# A nanobody against a pentapeptide repeat protein

One isoleucine stands out on the loops of the pentapeptide repeat protein from Microseira wollei: in the starting model, five nanobody side chains gather around it. Nearby lie a methionine and several charged residues. Every structure and binding outcome here is computed, and none has been measured.

Target sequence: MLNNADLRNAQLDGVKLVIADLSNADLTHASWRKAKLMGAILRDSNLSGADLSYADLSDADLRNAKLVGAKLVGANLSAADLSGADLSGANLEGAELSDAKL

Starting nanobody: EVQLVESGGGQVETGGSLRLSCQASGSTSTLRLYAWFRQRPGKEREFVATITILRGSITYGSSVKGRFTISRDNAKSTVYLQMNSLKPEDTAVYYCYARLRDGVSWGQGTQVTVSS

In silico complex, binder last:
């Protein structure tokens, strides 16, 4: 369980956290390149400045997440729930958004 | 509220197969994904497999990949775990899990015992 975790600046590239509870976590500037986060709960988390490039975030719960300036290049966000998320300045180049809720 | 009821556990010999089922009831329109977890004797509960409701996307834990298959039947609100090539190390209580729009639900668990 990683809800409310402080993982600022963490090096988490390639980690496997499928369906993990990361709600309310502080993940600012963390590196999550190629992470496996399918179905993860990231509700109310702070991912500002994080690098999620090529991460699998399919079916993730990202409601009200802060993604300000986040790198989401090539990320899989299919069927993710981004309702209320702050994507200001985020880089979504090449991201997969089929069935995502914005 | 969603209730989960597992079935299909039991005892089999090494190399055998079992199929677990888990039926959801209640507010099943809120279901987002199913998963199976297990708790082996003396170990913490561990992830086995997951499948999403909308897209059918599947992930397996490394210890079961290639031997177990998760599937679901959305019309019956049911998730399955086909367990093949069973080893004594697979002996555990297996738990059904569902993530809902705004919560989670756990089954009570079903015992699987794999004898030598």
């Amino acid at each position: 369980m990683l809800n409310n975790a402080d993982l600022r600046n963490a090096q988490l590239d390639g980690v496997k956290l499928v369906i993990a509870d990361l709600s309310n976590a502080d993940l600012t500037h963390a590196s999550w390149r190629k992470a496996k986060l399918m179905g993860a709960i990231l509700r109310d988390s702070n991912l500002s400045g994080a690098d999620l490039s090529y991460a699998d975030l399919s079916d993730a719960d990202l409601r009200n997440a802060k993604l300000v300036g986040a790198k989401l290049v090539g990320a899989n966000l299919s069927a993710a729930d981004l309702s209320g998320a702050d994507l200001s300045g985020a880089n979504l180049e090449g991201a997969e958004l089929s069935d995502a809720k914005l | 509220e969603v209730q989960l009821v597992e079935s299909g556990g039991g005892q089999v010999e090494t190399g055998g197969s079992l199929r677990l089922s888990c039926q959801a009831s209640g507010s099943t329109s809120t279901l987002r994904l199913y998963a199976w977890f297990r708790q082996r004797p003396g170990k913490e509960r561990e992830f086995v497999a997951t499948i999403t409701i909308l897209r059918g996307s599947i992930t397996y834990g490394s210890s079961v990949k290639g031997r177990f298959t998760i599937s679901r039947d959305n019309a019956k609100s049911t998730v399955y775990l086909q367990m093949n090539s069973l080893k004594p190390e697979d002996t555990a209580v297996y738990y059904c899990y569902a993530r809902l729009r705004d919560g989670v639900s756990w089954g009570q668990g079903t015992q699987v015992t794999v004898s030598s």

Numbering runs sequentially along each chain, with no antibody scheme. The isoleucine is the target's Ile19, enclosed by binder Leu33, Phe37, Phe47, Thr50 and Tyr97. Mutations always refer to the binder, and each variant is built on and compared with the incumbent, the best design so far.

## The CDR2 face

What does Thr59Glu do in CDR2?

Prediction: it comes out far ahead and becomes the incumbent. The threonine only rested against target Val18. Glutamate keeps that contact, reaches target Met38 and forms salt bridges with target Lys16 and Lys36. Pairing with the lysines probably outweighs the cost of approaching the target's negative Asp56.

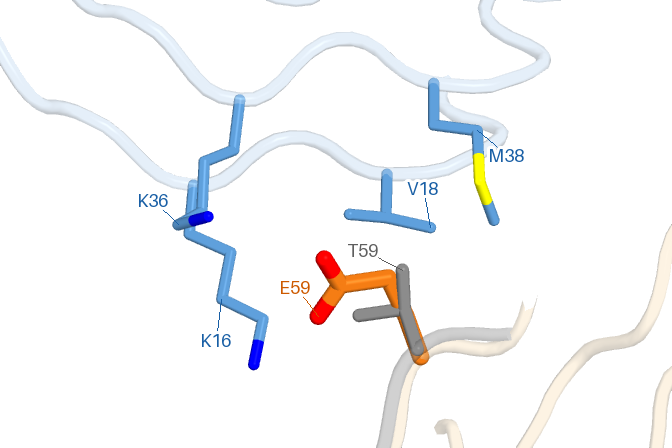
Thr59Glu with target Lys16, Val18, Lys36 and Met38, showing the old side chain in gray, the new in orange and the target's residues in blue. In every panel, a dashed line is a polar contact in that particular model; the description keeps to bonds found in a majority of the models.

How does Thr52Tyr fare in the same loop?

Prediction: the variant falls far behind. Tyrosine retains threonine's packing against target Met38 and Asp59 and adds hydrogen bonds to the backbone of target Met38 and Gly39. However, binder Arg55 loses target Ala79 and its salt bridge to target Asp99. The large ring may win its contacts at a neighbor's expense.

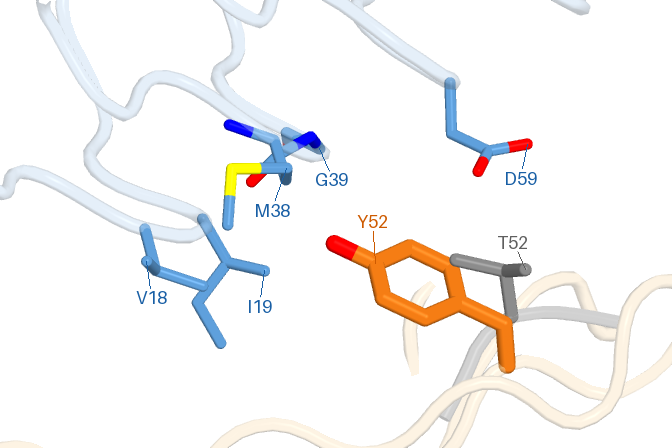
Thr52Tyr with target Val18, Ile19, Met38, Gly39 and Asp59.

## The hydrophobic center and the CDR3 edge

What follows from Leu33Glu in CDR1?

Prediction: this design lands far behind. Leucine lay against target Ile19, whereas the glutamate variant yields no reliable binding pose. There are no new contacts to interpret, but burying a charge against a hydrocarbon side chain is generally costly.

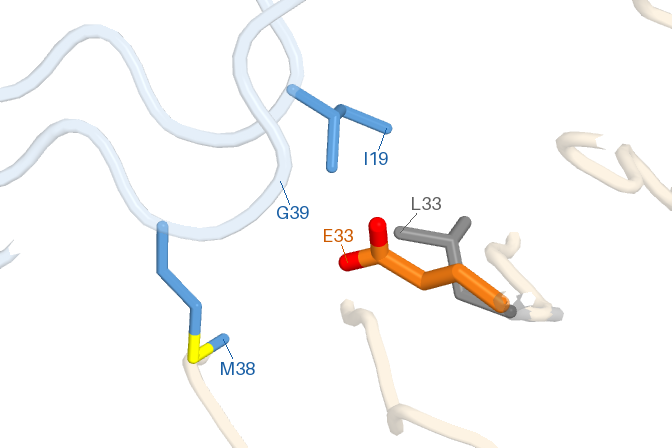
Leu33Glu with target Ile19, Met38 and Gly39.

Where does Ser57Tyr/Arg99His, spanning CDR2 and CDR3, leave the design?

Prediction: it comes out behind. Tyrosine settles on target Met38, which serine only grazed. Histidine preserves arginine's hydrogen bonds to the backbone of target Ile19 and Gly39 and its contact with target Ile41, and also leans on Ile19. Binder Arg101 loses its packing against target Arg63, but the contacts single out neither mutation as the cause.

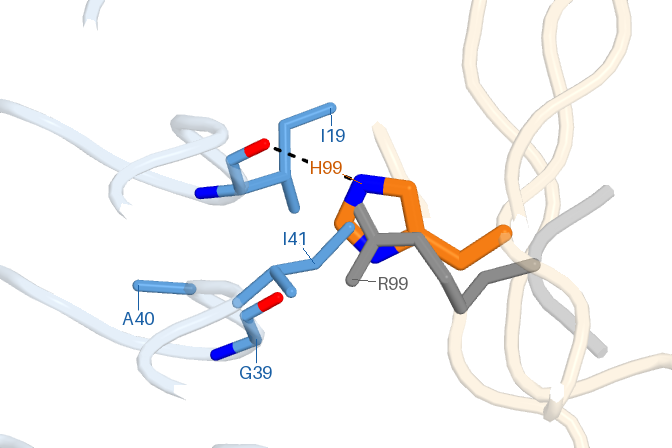
Arg99His with target Ile19, Gly39, Ala40 and Ile41.

What about Leu33Phe/Arg101Pro, in CDR1 and CDR3?

Prediction: the pair trails the incumbent by a wide margin. Phenylalanine still meets target Ile19 and extends to Gly39. Proline keeps the backbone-mediated hydrogen bond to target Arg63 but gives up arginine's packing there. Binder Glu59 also loses its bridge to target Lys16, and binder Arg55 leaves target Ala79, suggesting a disturbance that spreads across the interface.

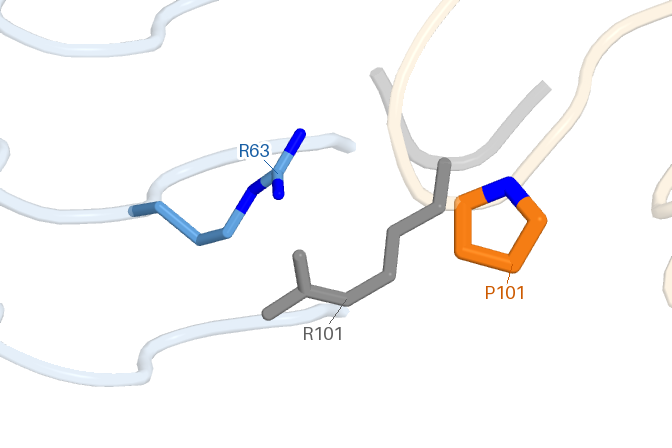
Arg101Pro with target Arg63.

How do two CDR3 mutations, Arg99Asn/Gly103Tyr, compare?

Prediction: they come out ahead, and both are carried forward. Asparagine surrenders arginine's hydrogen bonds to the target backbone and only brushes target Ile41, while position 103 has no lasting contact before or after. Elsewhere, binder Arg32 gains a hydrogen bond to the backbone of target Asp59, and binder Tyr97 regains target Ile19. The benefit may be indirect, and neither mutation can claim it alone.

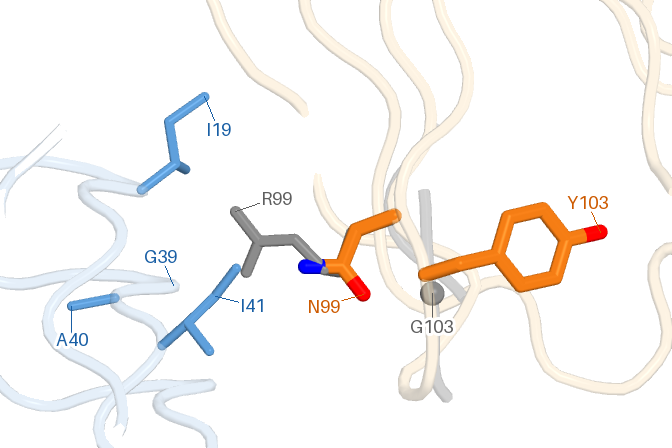
Arg99Asn/Gly103Tyr with target Ile19, Gly39, Ala40 and Ile41.

## The charged rim facing CDR1 and CDR3

What happens with Arg32Asn/Asp102Pro, in CDR1 and CDR3?

Prediction: the design drops far behind. Asparagine maintains arginine's hydrogen bond to the backbone of target Asp59. Proline, having no charge, cannot replace aspartate's salt bridge to target Arg63 and only skims it and target Arg43. That lost bridge is a plausible cause, although the two mutations are not separated.

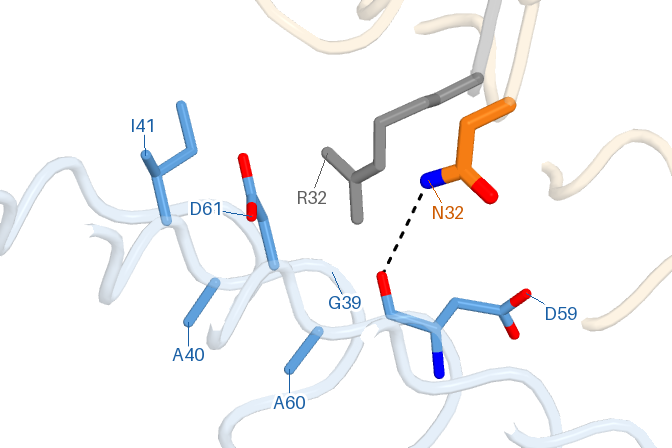
Arg32Asn with target Gly39, Ala40, Ile41, Asp59, Ala60 and Asp61.

And Arg101Pro by itself?

Prediction: it finishes behind the incumbent. Here binder Arg101 packs against target Arg63 and forms a salt bridge with target Asp81, despite the positive charges of target Arg63 and Lys101 nearby. Proline retains only the backbone-mediated bond to Arg63. Relief from repulsion apparently does not repay the lost packing and bridge.

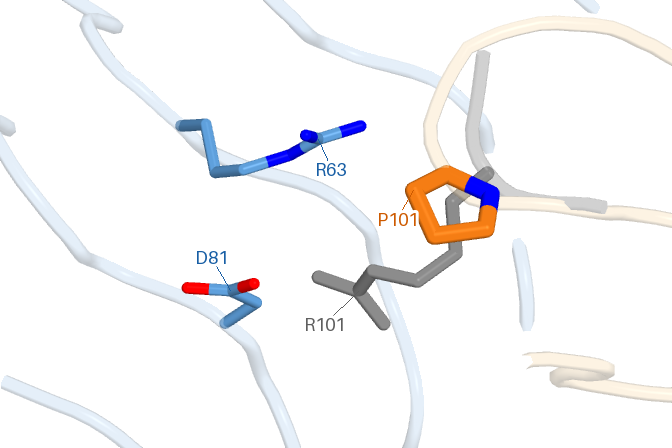
Arg101Pro with target Arg63 and Asp81.

What does reversing that charge with Arg101Asp do?

Prediction: this variant also comes out behind. Aspartate packs against target Arg63, and its backbone hydrogen-bonds to target Arg43 and Arg63, but the bridge to target Asp81 is gone. Both replacements at this position lack that bridge, which suggests it is a real part of arginine's modelled advantage.

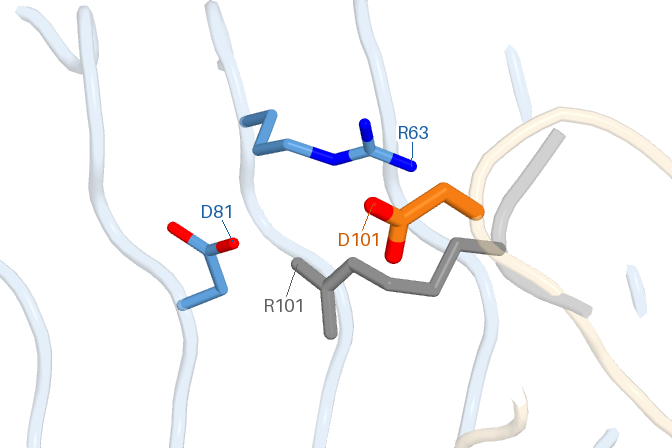
Arg101Asp with target Arg63 and Asp81.

## The center and its CDR2 neighbors

How does Leu33Asp fare in CDR1?

Prediction: it ends up far behind. Where leucine packed against target Ile19, the short, charged aspartate hardly reaches Ile19 or Gly39. As with glutamate, an acid seems a poor substitute for a nonpolar surface here.

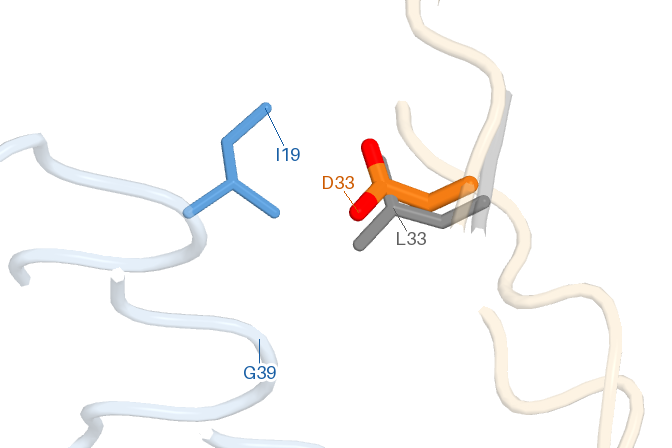
Leu33Asp with target Ile19 and Gly39.

What comes of Ser57Ala/Val104Ile, in CDR2 and CDR3?

Prediction: the pair moves ahead and becomes the incumbent. Position 57 still only grazes target Met38 and Asp59, and position 104 only grazes target Ile41. The visible change is in binder Arg55, which trades its bridge to target Asp99 for one to target Asp59 and a hydrogen bond to target Ser58. That rearrangement may explain the gain, but which mutation prompts it is unknown.

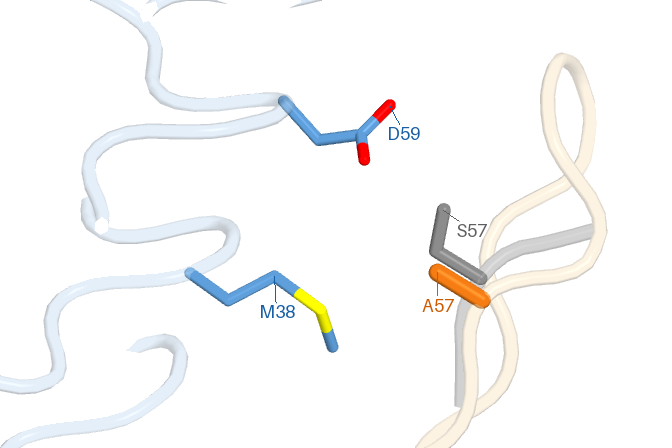
Ser57Ala with target Met38 and Asp59.

Where does Leu33Arg/Leu54Phe, in CDR1 and CDR2, stand?

Prediction: far behind the incumbent. Arginine keeps leucine's contact with target Ile19 and adds a salt bridge to target Asp59, while phenylalanine loses Leu54's faint contacts with target Ala79 and Asp99. Binder Arg32 and Thr52 both let go of target Asp59, and binder Arg55 loses its bond to target Ser58. The new bridge may displace established contacts, though the phenylalanine could also contribute.

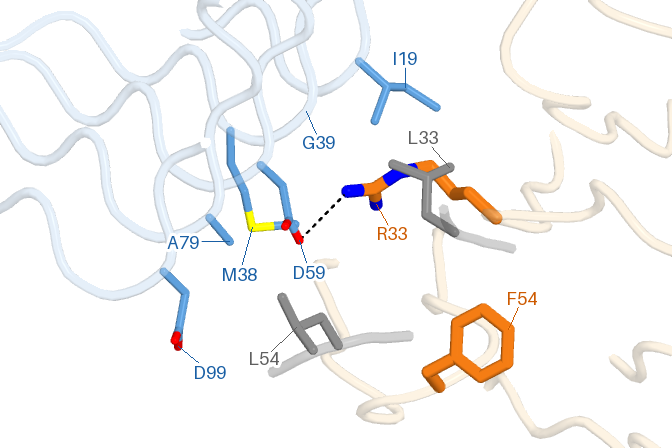
Leu33Arg/Leu54Phe with target Ile19, Met38, Gly39, Asp59, Ala79 and Asp99.

What is the effect of Arg55His/Ala57Tyr in CDR2?

Prediction: the variant comes out far behind. Arginine engaged target Ser58, Asp59, Ser78 and Ala79, whereas the shorter, mostly neutral histidine offers just a hydrogen bond to target Asp99. Tyrosine packs against target Met38 and Ser58, more closely than alanine did. Losing arginine's network probably hurts, but both variants carrying Tyr57 fall behind, so the ring may share the blame.

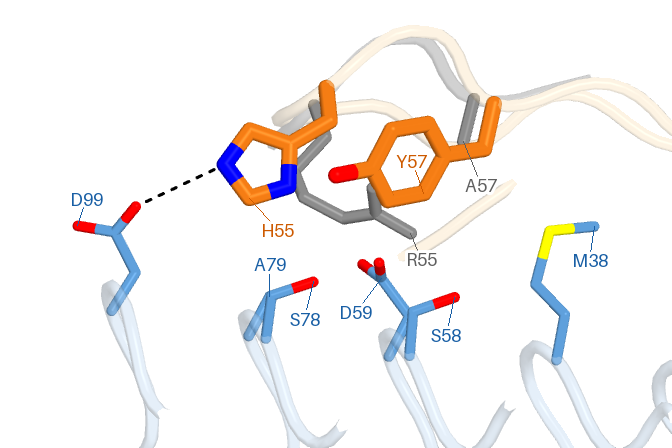
Arg55His/Ala57Tyr with target Met38, Ser58, Asp59, Ser78, Ala79 and Asp99.

How does Thr50Leu/Asn99Asp, in CDR2 and CDR3, turn out?

Prediction: the incumbent stays ahead. Threonine touched target Ile19, while leucine lies against target Val18 and Met38 instead, and binder Glu59 loses its own contact with Met38. Aspartate, like asparagine, only brushes target Ile41. Leucine may rearrange the packing unfavorably, though the added charge at binder position 99 cannot be ruled out.

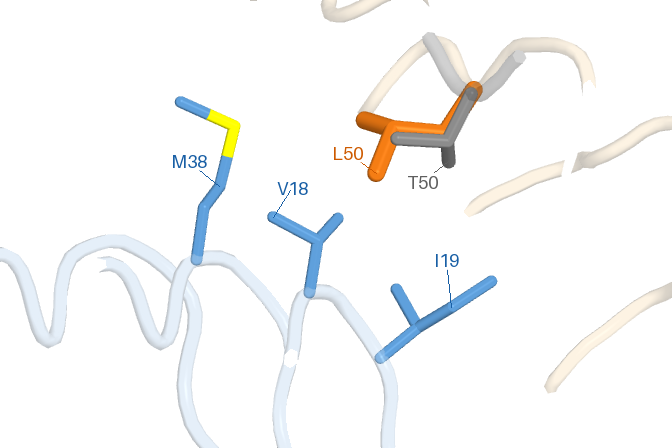
Thr50Leu with target Val18, Ile19 and Met38.

## The flanking charge pairs

What does Arg32Thr/Asp102Lys do in CDR1 and CDR3?

Prediction: it slips far behind. Arginine hydrogen-bonded to the backbone of target Asp59 and Ala79, and aspartate paired with target Arg63. Neither replacement holds a stable contact. Threonine is probably too short, and lysine brings a positive charge to a spot facing an arginine, so either could be responsible.

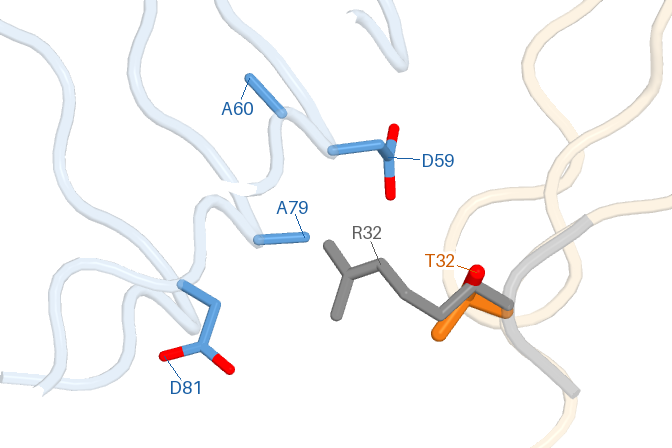
Arg32Thr with target Asp59, Ala60, Ala79 and Asp81.

What if Glu59Gly removes a CDR2 side chain altogether?

Prediction: the design comes out behind. The salt bridge to target Lys16 and the packing on target Val18 disappear, leaving only a glancing contact with Met38. Glutamate outperforms both threonine and glycine, consistent with the value of an acid that can reach the lysine.

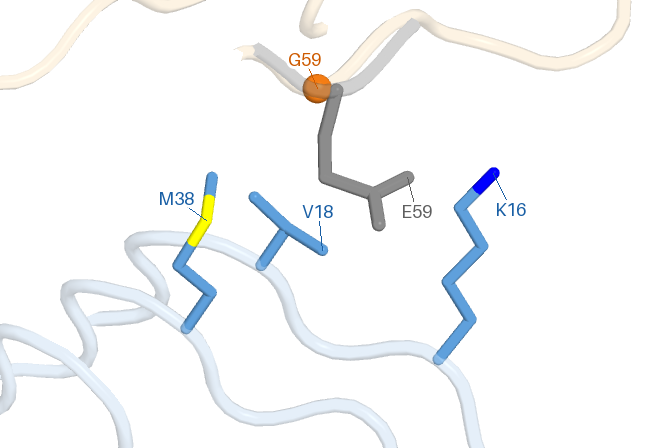
Glu59Gly with target Lys16, Val18 and Met38.

## The assembled interface

The best design overall carries Ser57Ala/Thr59Glu/Arg99Asn/Gly103Tyr/Val104Ile. It comes out far ahead of the start in the prediction, with a confidently modelled interface.

Its sequence: EVQLVESGGGQVETGGSLRLSCQASGSTSTLRLYAWFRQRPGKEREFVATITILRGAIEYGSSVKGRFTISRDNAKSTVYLQMNSLKPEDTAVYYCYANLRDYISWGQGTQVTVSS

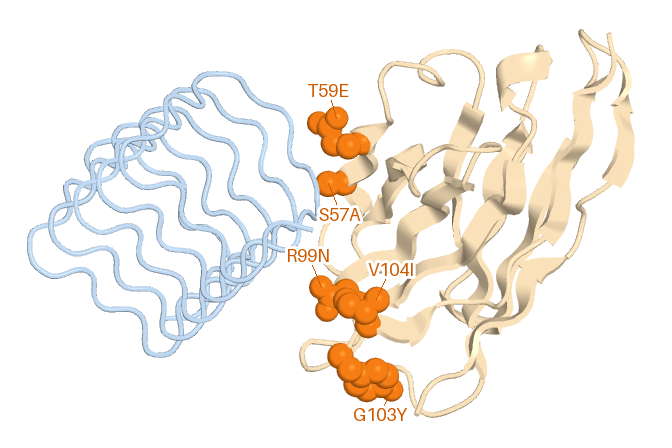
The whole final complex, with the target in pale blue, the binder in pale orange and the side chains that differ from the start as orange spheres.

So what does this target want from a binder? The predictions favor an uncharged enclosure around target Ile19, built from binder Leu33, Phe37, Phe47, Thr50 and Tyr97, with the compact Thr52 against target Met38.

Around that center, they favor matched charges. Binder position 59 needs an acid reaching target Lys16, the clearest gain from a single mutation, and position 101 does best with arginine reaching target Asp81. Binder Arg55 pairs with target Asp59, binder Asp102 pairs with target Arg63, and binder Arg32 bonds to the target backbone. These three look worth keeping, although each was replaced only alongside another mutation.

The predictions argue against acids at binder position 33 and tyrosine at 52 and, less directly, against arginine or phenylalanine at 33 and tyrosine at 57. Above all, they discourage adding a local contact at the price of the packing and salt bridges already around it.